Q: The target is a CheW-like domain-containing protein from Gammaproteobacteria: MEQLVEKGICFRLGDERYVHPLSTVKEILSYQSPAPVPGASPGVEGMIDVRGHMVTVLYGSHLLSLDPNQCEAEGHIVVLDLPTGYFGIRVESVDQVIDLPSDNETQSLEYRNHECIQGTMQRDNELYILVDFSDYCSALN

The starting design is an 88-residue minibinder: SSLEEAVEFFLSREGEEGEEERREIGERVLERAEEEGLSEEVKEQVLYILAFVRYDPDEEFAESMIENLAEDLSEEQVEAIREIIREN

Modelled complex:
């Protein structure tokens, strides 16, 4: 599987497993308390300085419209490198890197229609929810 | 191959060390993993862990991924992985 199989990073939120494309992931950090940003969009926690570049940190639970009372502490940040800047997605844990599904492995998620959700897949008796936060984050500027 | 992609990902995560030093680390890691009988799938995950731990001063992230690997490995194999991460 030369360059034909794309990879994704698996993470957890609210007792569910998610996979985000790895190609936009710059790094993964342990949580750092961000500096607040006045007037920030809902779901933005603040900004952190990572080795000289500013990262806008968002709650993963907010992006996925999850009940924060049903989520554990979001102790890691998945940093995305997008054309509009750096965005950190705060998640509970990070598990592994896996192959993203092909079109014939992807199923639509009829019961959870959400703009960041791309579908689901089943692997090794585990359900993974496919997500891509790039468009949402880019629209924040 | 999938392993080659993991190697390229690891190499692309440049830190303060030079490119040649990073390549030597990757080779040493893969040699040690082979000596421990780790599968190619496990070798891939070890390289991804190493690629990310370079930026995580507390290494809490690494344990999350190691615990995920441990579900299908012996305790001896898990400890070997921890040693590999700690040494590199």
């Amino acid at each position: 599987m030369e360059q034909l199989v794309e990879k994704g990073i698996c993470f957890r939120l609210g007792d569910e497993r998610y996979v985000h494309p790895l190609s936009t992931v710059k790094e993964i950090l342990s949580y750092q308390s961000p500096a607040p940003v006045p007037g920030a969009s809902p779901g933005v926690e603040g900004m952190i300085d990572v080795r000289g570049h500013m990262v806008t940190v968002l709650y993963g639970s907010h992006l996925l419209s999850l009940d924060p009372n049903q989520c554990e502490a979001e102790g890691h940040i998945v940093v995305l490198d997008l054309p509009t800047g750096y965005f950190g997605i705060r998640v509970e844990s990070v598990d592994q890197v896996i192959d993203l599904p092909s079109d014939n492995e992807t199923q639509s998620l009829e019961y959870r229609n959400h703009e960041c959700i791309q579908g689901t897949m089943q692997r090794d008796n585990e359900l993974y929810i496919l997500v891509d936060f790039s468009d949402y984050c880019s629209a924040l500027n | 191959s999938s392993l080659e992609e993991a190697v390229e990902f690891f190499l692309s995560r440049e830190g303060e060390e030079g490119e040649e030093e990073r390549r030597e680390i990757g080779e040493r890691v893969l040699e040690r993993a082979e000596e421990e009988g780790l599968s190619e799938e496990v070798k891939e995950q070890v390289l991804y862990i190493l690629a990310f731990v370079r930026y995580d001063p507390d290494e809490e992230f690494a344990e999350s991924m190691i615990e995920n690997l441990a579900e299908d490995l012996s305790e001896e194999q898990v400890e070997a992985i921890r040693e590999i991460i700690r040494e590199n």

How does it sit?

A: The structures and outcomes here all come from computation, not experiment. The binder lies mainly against target strands. Its Phe9, Tyr48, Phe52, Phe61 and Met65 cover a hydrophobic surface including target Leu22, Val25, Ile28, Val94 and Val97, while its Arg13, Gln45 and Ser64 hydrogen-bond to the target backbone. This design is the reference until a variant beats it.

Q: Do S1V, R13F and E60L together reduce the binder's affinity?

A: Yes, predicted affinity falls sharply. Phenylalanine cannot replace the hydrogen bonds from binder loop residue Arg13 to the backbone of target Val25 and Lys26. The binder's Val1 gains contacts with target Ile98 and Asp99, while its Leu60 stays peripheral. Losing Arg13 may matter, but it is not tested alone.

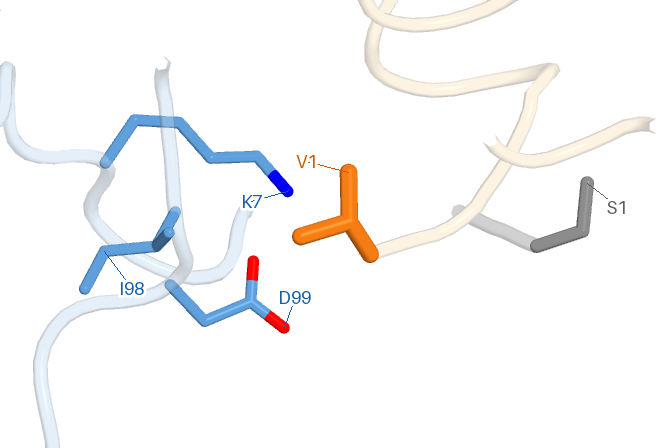
S1V near target Lys7, Ile98 and Asp99, with the old binder laid onto the new pose, the old side chain gray, the new orange and target residues blue. Only one of the repeated predictions is pictured each time, with dashes for its possible hydrogen bonds; the text counts only contacts that most of the models share.

Q: Would F52V hurt the binder's grip?

A: Yes, it is expected to weaken binding. In binder helix 3, Phe52 spans target Val25, Glu27 and Ile28. Valine keeps only Ile28, adding a backbone hydrogen bond there, and seems too small to cover the patch.

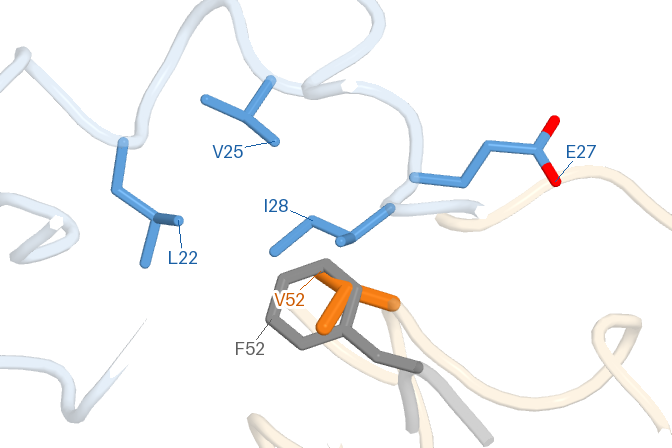
F52V beside target Leu22, Val25, Glu27 and Ile28.

Q: How do S1I, S2E and R13Q change affinity?

A: They lower it in the prediction. Binder Ile1 finds no steady partner, and Glu2 in helix 1 loses serine's hydrogen bond to target Lys7. Binder Gln13 only grazes target Lys26, perhaps lacking arginine's reach to the backbone.

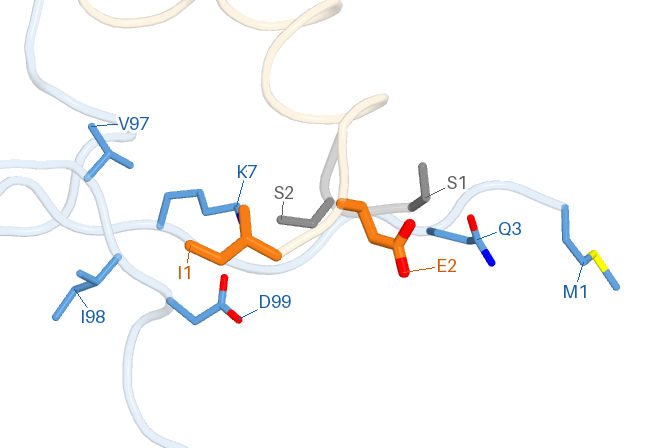
S2E and S1I with target Gln3, Lys7 and Asp99.

Q: Is the variant with F9H, F52D and E60D worse at binding than the reference?

A: Yes, it is predicted to be far worse. It has no reliable pose, so its contacts are unknown. It replaces the phenylalanines covering target Leu22, Val25 and Ile28, and burying aspartate there would probably be costly.

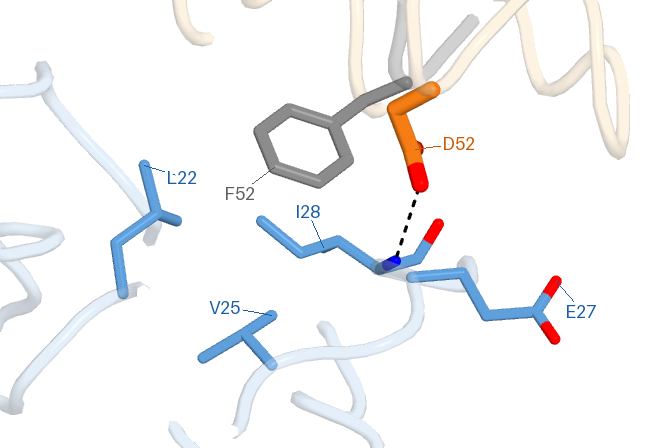
F52D with target Leu22, Val25, Glu27 and Ile28.

Q: Assume S1L, R13M, Y55Q and N68K are introduced. Is binding predicted to drop?

A: Yes, it is predicted to drop steeply. Binder Met13 loses arginine's backbone bonds, and Gln55 only brushes target Glu27 and Arg51, where tyrosine packs. Binder Leu1 has no stable contact, while Lys68 lies against target Asp95 and Gln96. No single change can be blamed.

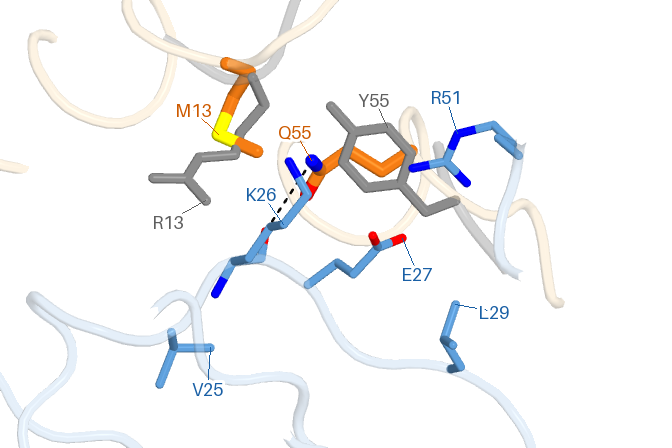
Y55Q and R13M near target Val25, Lys26, Glu27 and Arg51.

Q: I need a binder at least as good as the reference. Does combining F9Y, R13K and F61I clear that bar?

A: No, its predicted binding falls far short, with no dependable pose. The changes alter the binder's contact with target Leu22, its Arg13 anchor, and the helix 4 ring against target Ile28 and His76. Their effects cannot be separated.

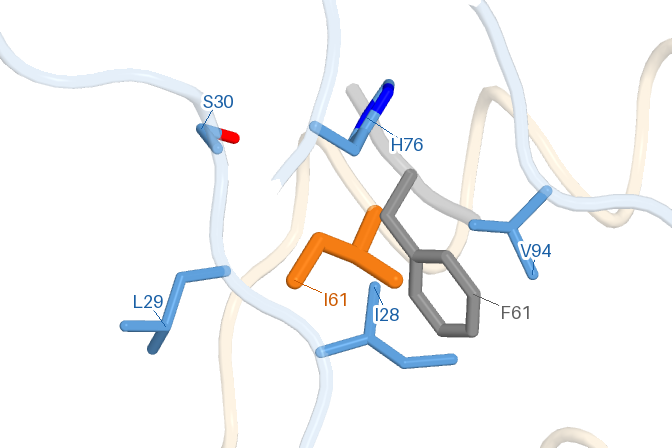
F61I with target Ile28, His76 and Val94.

Q: Does F61Y reduce affinity?

A: Yes, it reduces computed affinity. Tyrosine keeps target Ile28 and His76 and adds Val94, but binder Met65 loses its own contact with that valine. The added hydroxyl may disturb the neighboring packing.

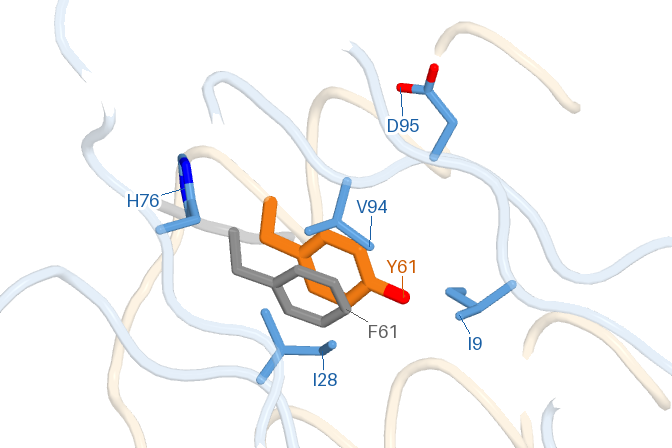
F61Y beside target Ile28, His76 and Val94.

Q: Would E5I, F52V and D56L hurt the grip?

A: Yes, modelled binding weakens greatly, and the pose shifts. Binder Val52 misses target Val25, and Leu56 trades a loop hydrogen bond to target Ser30 for packing against Leu29. Binder Ile5 meets target Gln3, but the binder's Ser64 and Met65 both release target Val94.

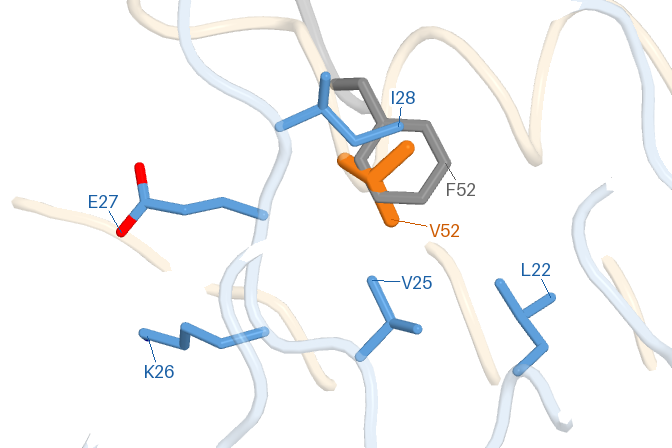
F52V with target Val25, Glu27 and Ile28.

Q: How does M65L change affinity?

A: It is predicted to lower it. In binder helix 4, Met65 runs along target Val94, Asp95 and Gln96. Leucine loses Gln96, possibly because its branched side chain is shorter, and binder Phe52 also shifts its packing.

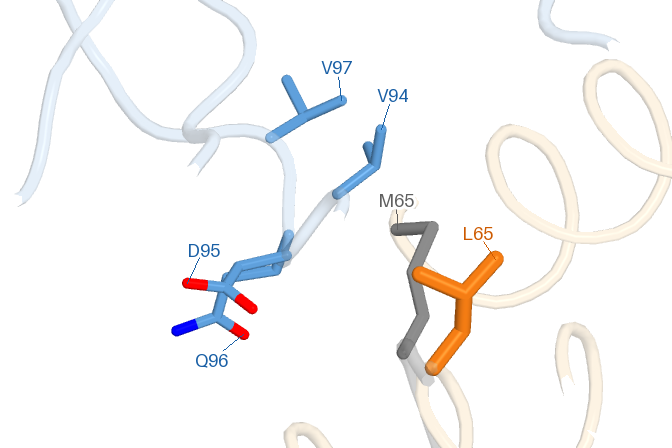
M65L along target Val94, Asp95 and Gln96.

Q: Is the variant with E41D, Y55N, F61Y and M65K worse than the reference?

A: Yes, its predicted binding is much worse. Binder Lys65 forms a salt bridge with target Asp95, but binder Asn55 loses tyrosine's contacts and Tyr61 leaves target Ile28. Binder position 41 remains uninvolved. The new charge pair apparently cannot offset the losses.

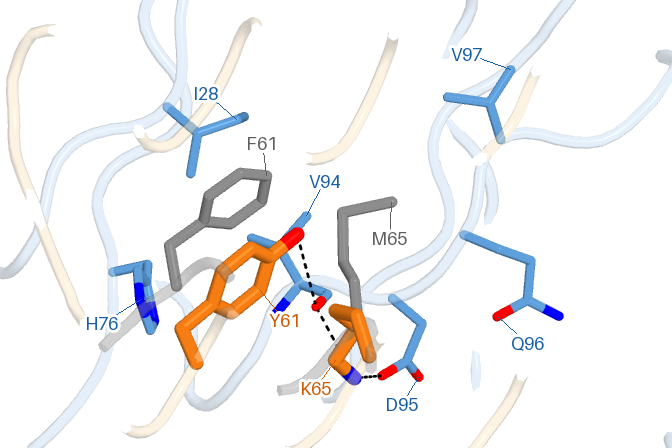
F61Y and M65K near target Ile28, His76, Val94 and Asp95.

Q: Assume E44G, S64Q and N68E are introduced. Is binding predicted to drop?

A: Yes, a large drop is predicted. Binder Gly44 gives up only a marginal contact, but Gln64 loses serine's bond to the target Val94 backbone. Binder Glu68 pairs with target Arg12 while sitting near Asp95, which probably repels it.

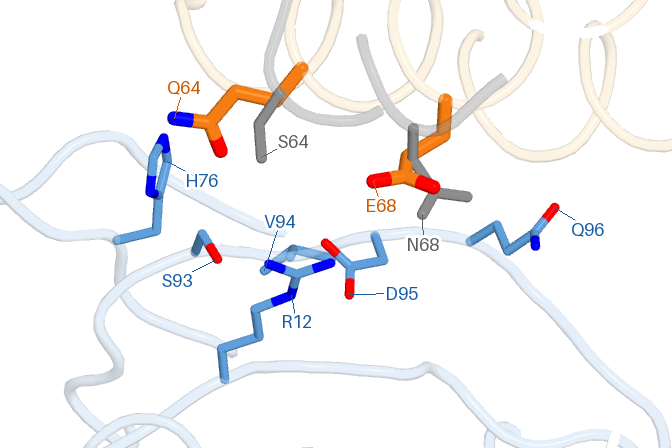
N68E and S64Q near target Arg12, Val94 and Asp95.

Q: Does combining E36Y, Q45E, M65E and N68E at least match the reference?

A: No, it is predicted to fall far short, with no trustworthy pose. Binder position 36 has no steady contact in the reference, but the other three face the target strand containing Asp95, where added negative charges plausibly fit poorly.

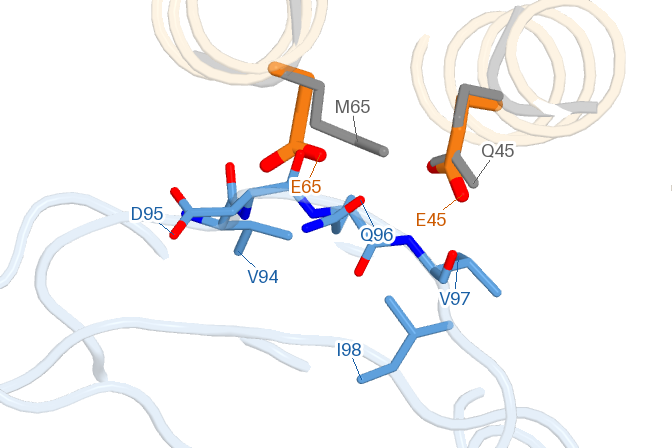
M65E and Q45E laid onto the earlier pose, beside target Val94 through Ile98.

Q: Does Y55Q alone reduce affinity?

A: No, it raises predicted affinity, and this variant becomes the reference. The binder's helix 3 exchanges tyrosine packing against target Glu27 and Arg51 for a hydrogen bond to the Lys26 backbone. An amide appears to suit this strand, although the earlier combination containing Y55Q lacks that bond, so context seems to matter.

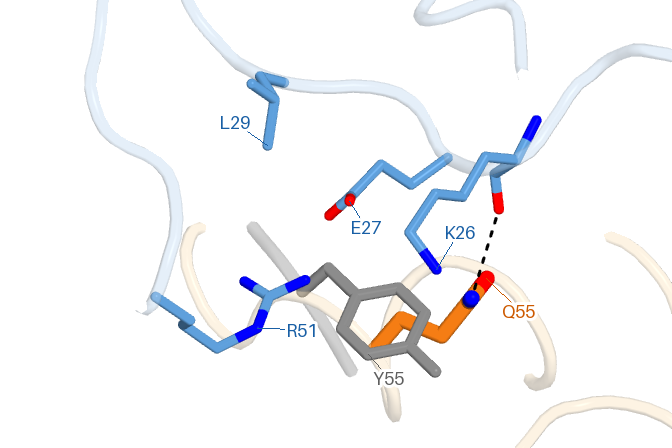
Y55Q beside target Lys26, Glu27 and Arg51.

Q: Would adding R13D, Y48D and E60T hurt the grip?

A: Yes, binding is expected to weaken severely, and no reliable pose emerges. Aspartate can likely replace neither binder Arg13 as a hydrogen-bond donor nor Tyr48 as cover for target Leu22 and Val97.

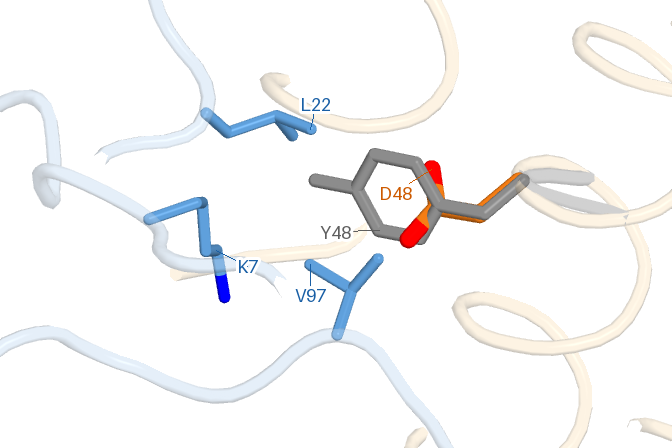
Y48D laid onto the earlier pose, with target Lys7, Leu22 and Val97.

Q: How does M65F change affinity?

A: Predicted affinity stays about level, so the reference keeps methionine. Phenylalanine covers the same target Val94, Asp95 and Gln96. Nearby gains and losses may cancel: binder Asp58 gains a bond to target His76, while binder Ser64 loses its backbone bond.

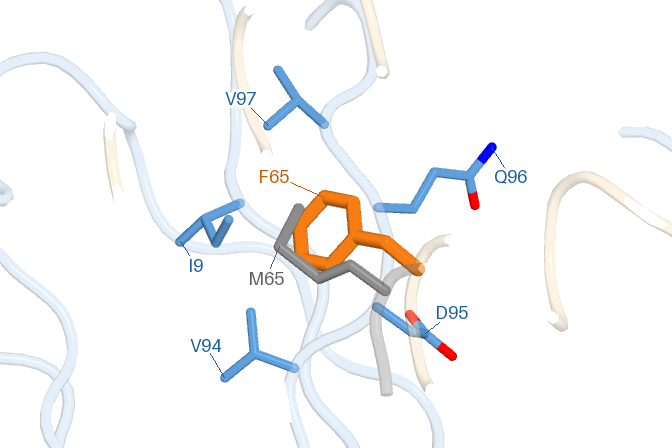
M65F with target Ile9, Val94, Asp95 and Gln96.

Q: Is the variant with Q45N, Q55N, N68E and E83R worse than the reference?

A: Yes, it is computed to be far worse. Binder Asn45 keeps the bond to target Val97, and binder position 83 stays uninvolved. However, binder Asn55 seems too short to reach target Lys26, and Glu68 again brings negative charge near target Asp95.

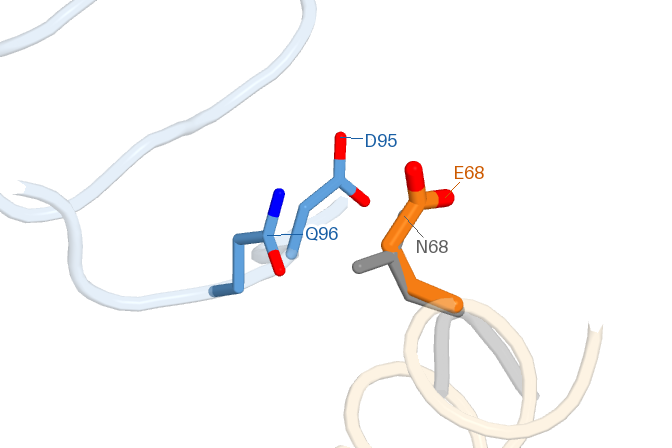
N68E beside target Asp95 and Gln96.

Q: Assume E5Q, E41D, D56S and E60G are introduced. Is binding predicted to drop?

A: No, it is predicted to rise, and all four enter the reference. Binder Asp56, which in the Y55Q design lies near target Glu27, becomes a neutral serine, plausibly easing repulsion. Binder Gln5 keeps a bond to the target Val5 backbone and now packs against Lys7. Binder positions 41 and 60 make little or no contact.

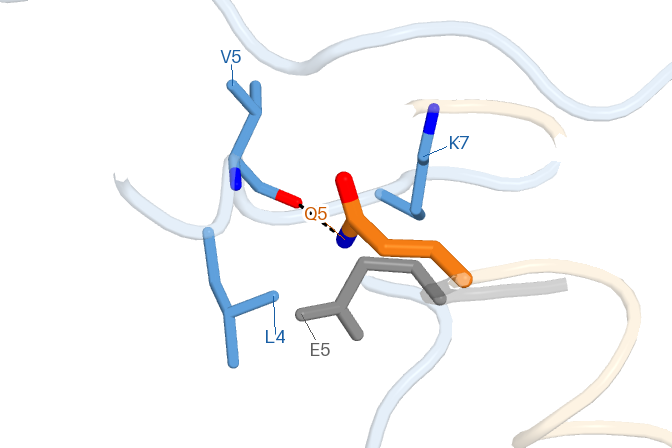
E5Q beside target Leu4, Val5 and Lys7.

Q: I need at least the reference's binding. Do F61L, M65F and E71K clear that bar?

A: Yes, they are predicted to surpass it, and all are kept. Binder Leu61 retains target Ile28 and trades Leu29 for His76, while binder Phe65 adds target Ile9. Since M65F alone is neutral in the earlier background, the smaller leucine may make room for its ring. Binder Lys71 approaches target Arg17, a like-charge pairing that does not explain the gain.

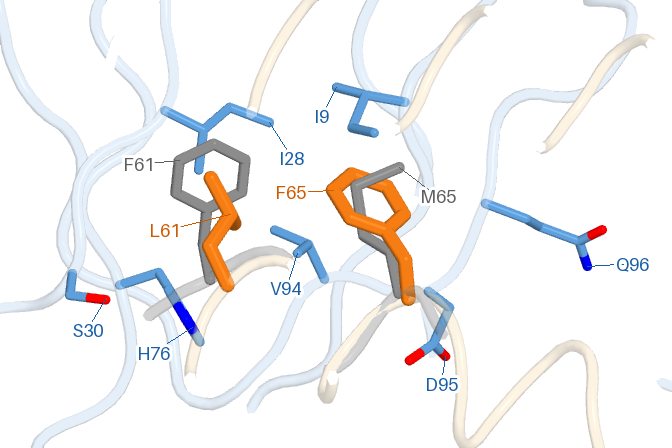
M65F and F61L with target Ile9, Ile28, His76 and Val94.

Q: Which design is best overall?

A: That one, which is predicted to bind far better than the start, with a confidently modelled interface. It carries E5Q, E41D, Y55Q, D56S, E60G, F61L, M65F and E71K: SSLEQAVEFFLSREGEEGEEERREIGERVLERAEEEGLSEDVKEQVLYILAFVRQSPDEGLAESFIENLAKDLSEEQVEAIREIIREN

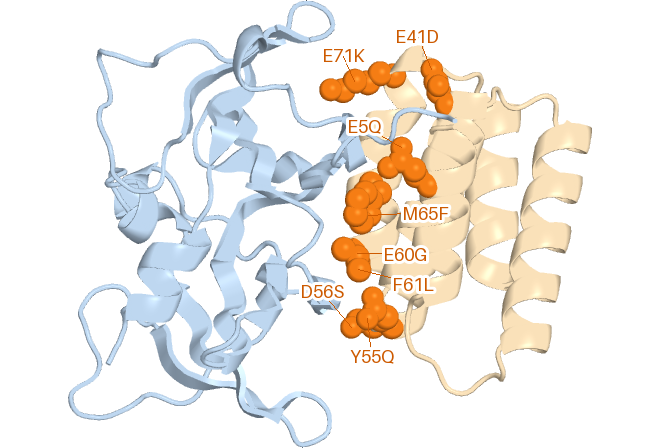
The final complex, with the target pale blue, the binder pale orange and changed side chains as orange spheres.

Q: What does this target want from a binder?

A: The predictions favor a hydrophobic center: aromatics at binder positions 9, 48 and 52 over target Leu22, Val25, Ile28 and Val97, with the binder's Leu61 and Phe65 paired alongside. Around it, they favor side chains that hydrogen-bond to the target backbone, namely binder Gln5, Arg13, Gln45, Gln55, Ser64 and Asn68, plus a neutral Ser56 near target Glu27.

They disfavor valine at binder position 52, tyrosine at 61 and leucine at 65. From combined changes only, they also argue against replacing Arg13, putting charges into the hydrophobic center, or placing acidic side chains beside target Asp95.